Engineer: The target is a DUF4926 domain-containing protein from Acidobacteriota: MNFQHIENLLIRYRGQAVAVKTISGGVYEGSITDVTNDYVALKLKNKGSQDDQIVILLHSIESVTALVRE

The starting design is a 93-residue minibinder: SPSSKLLGEGSPIVIRVRLDKKKKVLEIEIGPEKRPNERLVRKVKSKEDVEKAFDEFFNNVKNMLSEKLRRIVKRALEKEMEKTIKILEKALQ

A model of the two together, with the target as the first chain:
Amino acid sequence: MNFQHIENLLIRYRGQAVAVKTISGGVYEGSITDVTNDYVALKLKNKGSQDDQIVILLHSIESVTALVRE
Amino acid sequence: SPSSKLLGEGSPIVIRVRLDKKKKVLEIEIGPEKRPNERLVRKVKSKEDVEKAFDEFFNNVKNMLSEKLRRIVKRALEKEMEKTIKILEKALQ
Repeated sequence: MNFQHIENLLIRYRGQAVAVKTISGGVYEGSITDVTNDYVALKLKNKGSQDDQIVILLHSIESVTALVRE
Repeated sequence: SPSSKLLGEGSPIVIRVRLDKKKKVLEIEIGPEKRPNERLVRKVKSKEDVEKAFDEFFNNVKNMLSEKLRRIVKRALEKEMEKTIKILEKALQ
């Protein structure tokens, strides 16, 4: 099942920086802060005093790529 | 564009937290990444303010979500709310 493959990758990369591409074409780079069987939460790279978290549903994910070195 | 599409075909939910150090106030922004004008923006000074903001966002979108998606989104928002409360508490030290 596509969702279990994506979930397994995200679990493997937990705590690491990843790039997540969505079916709609968005690309989100950040560190994984939470993974469930339904969604992933990423902490995006901060700009100053701003802290962005995003929640992405697994069925919306096209691909996940580990960003090397962490 | 209906709010229900914010969670369907790949519009992630953004929770953006920004500290106004001068006023000791947290500005939180919750909503679709791809449609910033549909995001809820609130300035919060207490745990109760944070809880109200997240609750308000969920109530705004829940009727447009299937029962399954509603449970998923509620669970995710509860986790992000806890993270936001911790940020607020640290900023108020």

How does it sit?

Analyst: Every structure and binding outcome here comes from computation, not experiment. The binder's first strand pairs edge to edge with a target strand: binder Ile13, Ile15 and Val17 make backbone hydrogen bonds with target Val55, Gln53 and Asp51. The binder's second helix lies alongside, covering target Tyr39 and Val55 and forming salt bridges with Asp34 and Asp38.

Engineer: What does R35K do to this baseline?

Analyst: Binder Arg35 sits in a loop with no steady target contact. Predicted binding is reduced. Lysine makes none either, so the contacts leave this unexplained.

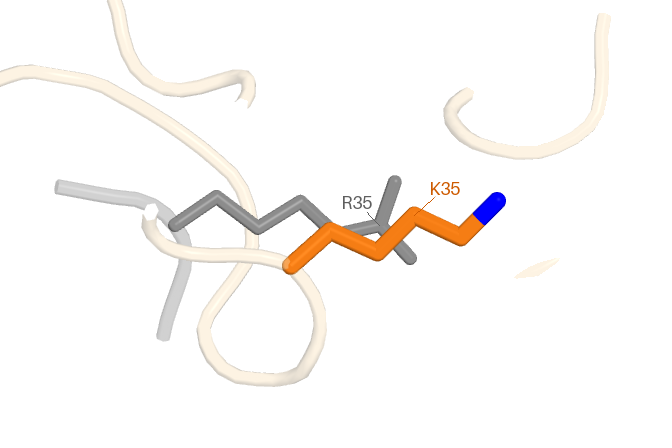
R35K, with no target residue near enough to draw; close-ups show old side chains gray, new ones orange and target residues blue. In every panel, a dashed line is a polar contact in that particular model; the text counts only contacts that most of the models share.

Engineer: And R16Q with A76E?

Analyst: On the binder's strand, Arg16 rests against target Gln50 and forms a salt bridge with Asp52; helical Ala76 touches target Tyr39 and Val55. Predicted binding is far weaker, and no reliable pose emerges. Losing a charge pair or pushing an acid against a hydrophobic patch could each be responsible.

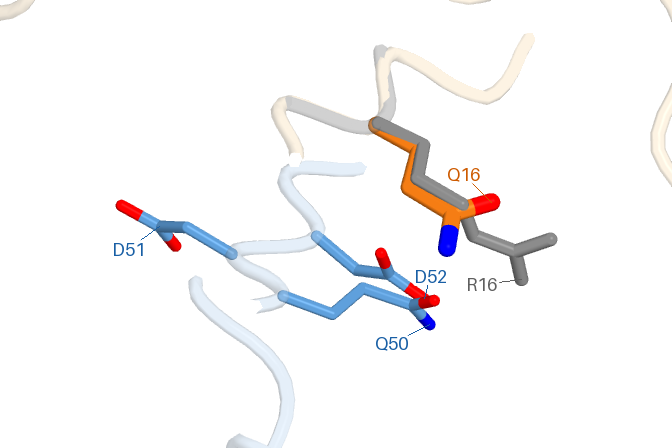
R16Q near target Gln50, Asp51 and Asp52.

Engineer: What about S11G?

Analyst: Binder Ser11, in the loop before the strand, has no lasting target contact. The variant is a poorer predicted binder. Glycine also makes none, though binder Leu19 gains a backbone hydrogen bond to target Ser49. A floppier loop may be the cost.

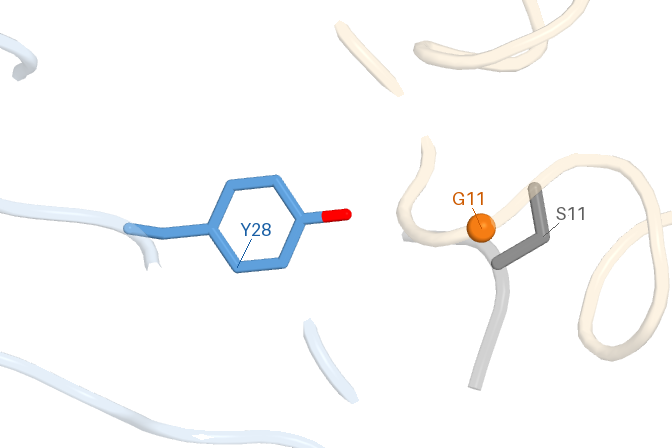
S11G near target Tyr28.

Engineer: How does A76L fare?

Analyst: Binder Ala76 puts only a methyl group against target Tyr39 and Val55. The modelled interaction gets weaker. Leucine touches the same pair and binder Glu80 gains a hydrogen bond to target Gln53, but binder Val14 leaves target Ile54. The extra bulk may nudge the strand aside.

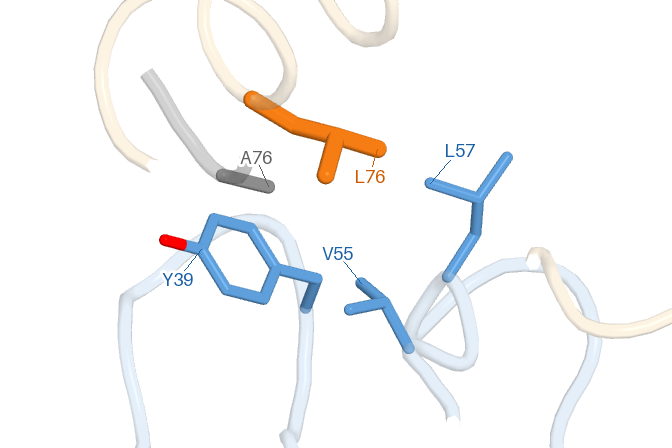
A76L beside target Tyr39, Val55 and Leu57.

Engineer: And L7N?

Analyst: Binder Leu7 lies in an early loop, without a steady hold on the target. The swap is computed to be unfavorable. Asparagine only grazes target Val55 and Leu57, hydrophobic residues with little to offer an amide.

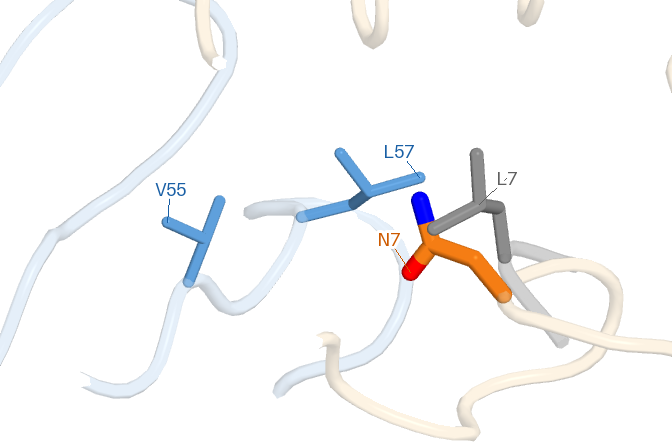
L7N near target Val55 and Leu57.

Engineer: What about L7E?

Analyst: It replaces the same unengaged leucine, and predicted binding is weaker. Glutamate just brushes target His59. Since both polar replacements lose ground, leucine may help the binder's own packing.

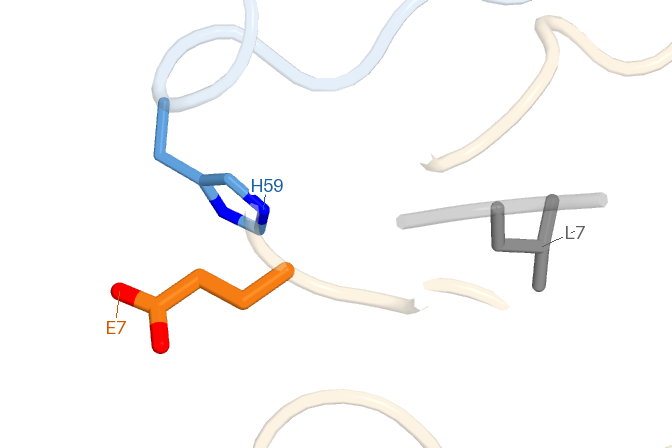
L7E near target His59.

Engineer: What happens with R16K?

Analyst: Binder Arg16 has that salt bridge to target Asp52 and leans on Gln50. Predicted binding is reduced. Lysine still touches Asp52 but loses the bridge and the Gln50 contact. Charge alone seems insufficient; arginine's reach and forked tip probably matter.

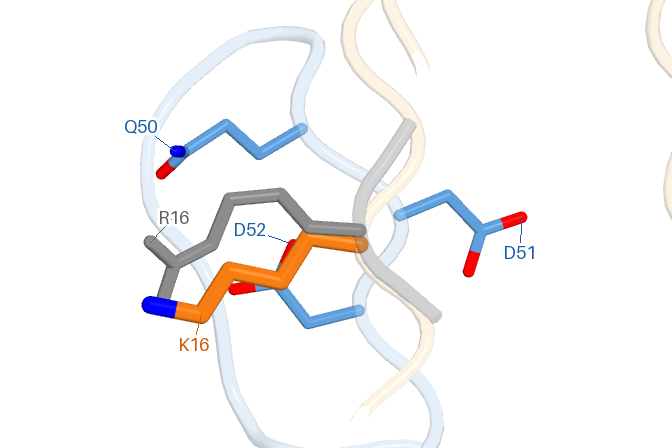
R16K beside target Gln50, Asp51 and Asp52.

Engineer: And I15T with E80D?

Analyst: Binder Ile15 pairs through its backbone with target Gln53, and helical Glu80 lies against target Val55. This is a much poorer predicted binder, whose placement is uncertain. Both swaps remove hydrocarbon, which could loosen the packing, but their effects cannot be separated.

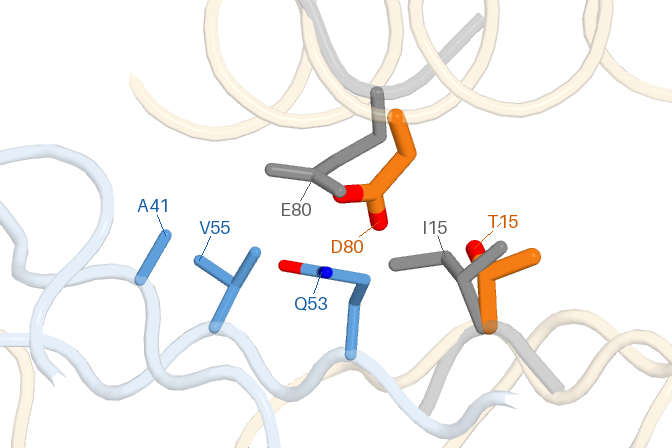
I15T and E80D around target Ala41, Gln53 and Val55.

Engineer: What does R16H do?

Analyst: It replaces the binder arginine that contacts target Gln50 and Asp52. The modelled interaction gets weaker. Histidine touches and hydrogen-bonds to Asp52, but it is shorter and mostly neutral. As with lysine, the missing salt bridge is the likely cost.

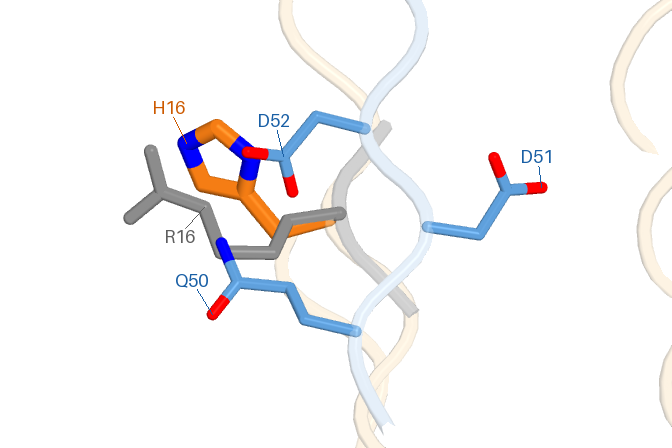
R16H beside target Gln50, Asp51 and Asp52.

Engineer: How about G10R with I87L?

Analyst: The binder's loop residue Gly10 makes a backbone hydrogen bond to target Ser60, while helical Ile87 skims target Asp51. Predicted binding is improved, and this becomes the baseline. Neither new residue holds the target steadily. Instead, binder Leu19 pairs with target Asp51, binder Lys21 forms a salt bridge with it, and binder Glu33 hydrogen-bonds to target Thr22. Asp51 originally paired with binder Val17, so the strand seems to slide by two residues. Neither swap can be credited alone.

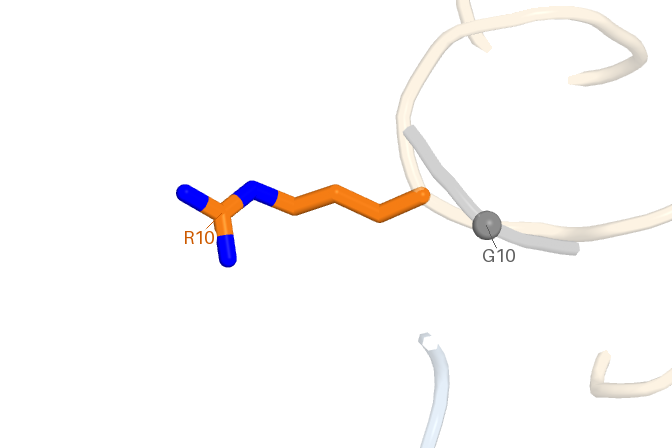
G10R, with no target residue near enough to draw.

Engineer: What does I13L do from there?

Analyst: Binder Ile13, on the strand, now rests against target Leu57. Predicted binding is greatly reduced. Leucine instead touches target Val55 and pairs with its backbone, as in the starting alignment. Isoleucine's branch near the backbone suits strands and may help hold the shifted arrangement.

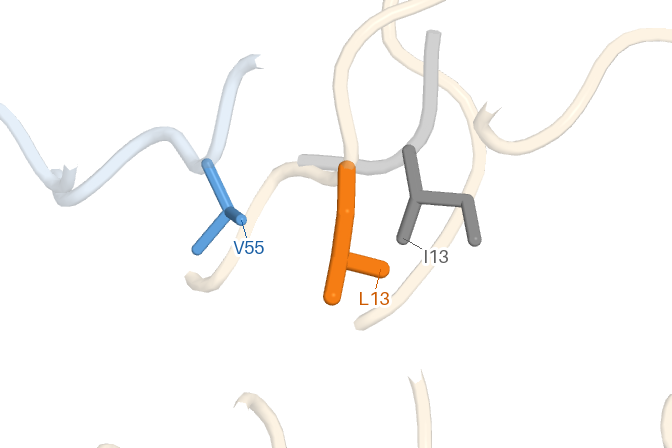
I13L beside target Val55.

Engineer: And P32D?

Analyst: Binder Pro32 is a loop residue with no persistent target contact. Predicted binding is stronger, so the baseline takes this swap too. Aspartate only brushes target Ser24, but binder Ile13 gains backbone hydrogen bonds to target Leu57 and Ser60, and binder Pro12 settles against target Thr22. Binder Glu33, Lys34 and Lys79 give up some packing. Removing the rigid proline may let the loop relax and the strand pairing extend.

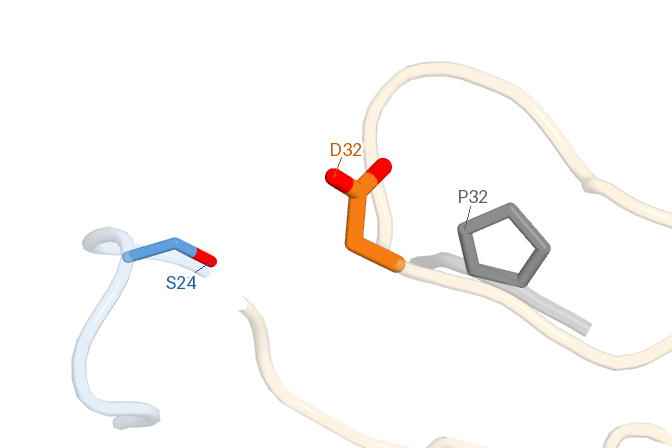
P32D near target Ser24.

Engineer: What about K21Y?

Analyst: Just past the strand, binder Lys21 pairs its backbone with target Ser49 and forms a salt bridge with Asp51. Predicted binding is essentially unchanged, and the baseline stays. Tyrosine keeps the backbone bond and lies against Ser49, perhaps offsetting the lost bridge.

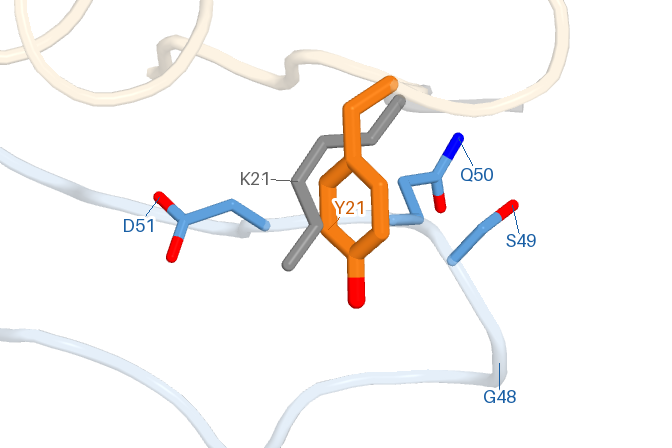
K21Y beside target Gly48, Ser49, Gln50 and Asp51.

Engineer: And G8T?

Analyst: The binder's loop residue Gly8 hardly touches target His59. The modelled interaction stays about level, so the swap is not kept. Threonine is equally peripheral. Binder Ser11 gains a backbone hydrogen bond to His59 while binder Pro12 leaves target Thr22 and Ser60, plausibly an even trade.

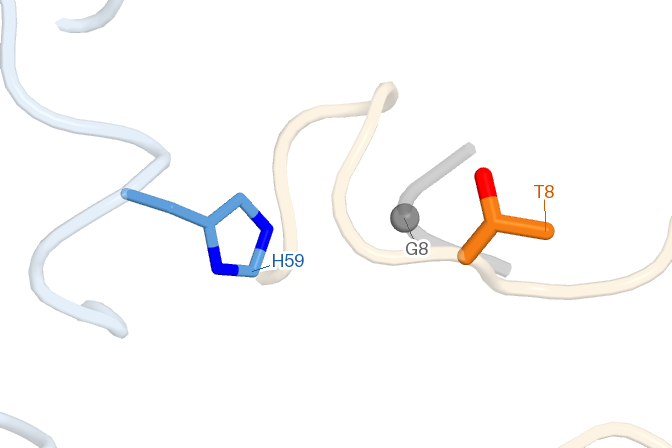
G8T near target His59.

Engineer: How does R16Q fare with D20L?

Analyst: On the binder's strand, Arg16 bridges to target Asp52 and Asp20 hydrogen-bonds to target Ser49. The pair is computed to be strongly unfavorable. Glutamine merely touches Asp52, leucine finds no steady partner, and binder Ile13 comes away from target Leu57. Losing two polar anchors probably loosens the strand, though each swap's share is unknown.

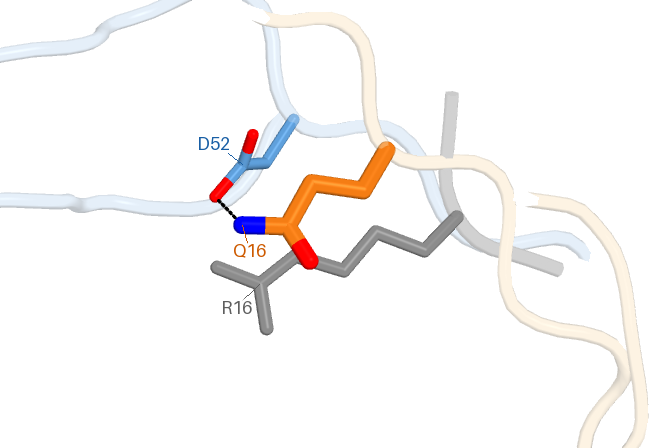
R16Q beside target Asp52.

Engineer: What about L19G?

Analyst: Binder Leu19 pairs through its backbone with target Asp51. Predicted binding is much weaker. Glycine loses that pairing, and farther along, binder Ile13 loses its bonds to target Leu57 and Ser60. Glycine has the same backbone bonding groups, so its flexibility and missing side chain probably destabilize the strand.

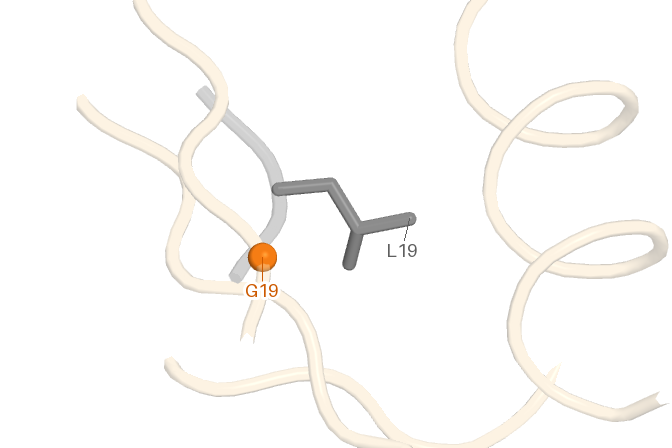
L19G, with no target residue near enough to draw.

Engineer: Which design comes out best?

Analyst: The one carrying G10R, I87L and P32D, a far better predicted binder than the start, with a confidently modelled interface: SPSSKLLGERSPIVIRVRLDKKKKVLEIEIGDEKRPNERLVRKVKSKEDVEKAFDEFFNNVKNMLSEKLRRIVKRALEKEMEKTIKLLEKALQ

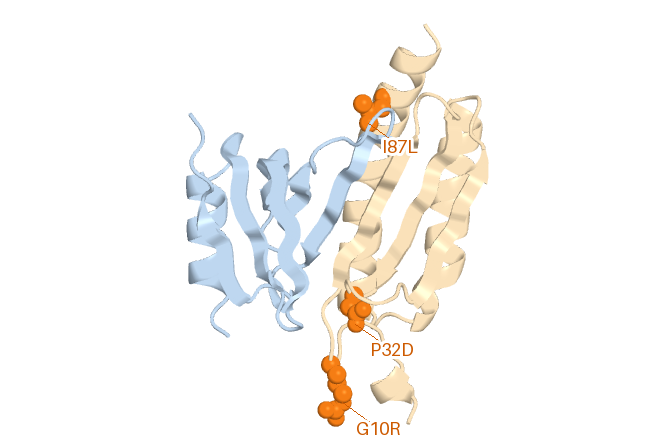
The final complex, with the target pale blue, the binder pale orange and changed side chains as orange spheres.

Engineer: So what does this target want?

Analyst: The predictions favor a long, firm strand pairing, with binder Ile13, Ile15, Val17, Leu19 and Lys21 bonded by their backbones to target Leu57, Val55, Gln53, Asp51 and Ser49. They prefer isoleucine at binder position 13, arginine at 16 for target Asp52, and leucine over glycine at 19, while 21 accepts lysine or tyrosine.

Around that pairing, binder Val14 supplies hydrophobic packing against target Tyr28, Ile54 and Ile56, and binder Asp20 and Glu33 hydrogen-bond to target Ser49 and Ser24. On the binder's helix, small Ala76 suits target Tyr39, and Lys83 complements target Asp34. In the binder's loops, aspartate is favored over proline at 32, apparently indirectly.

The predictions argue against glycine at binder position 11 or 19, polar replacements for Leu7, lysine at 35, extra bulk at 76, and giving up Arg16's salt bridge.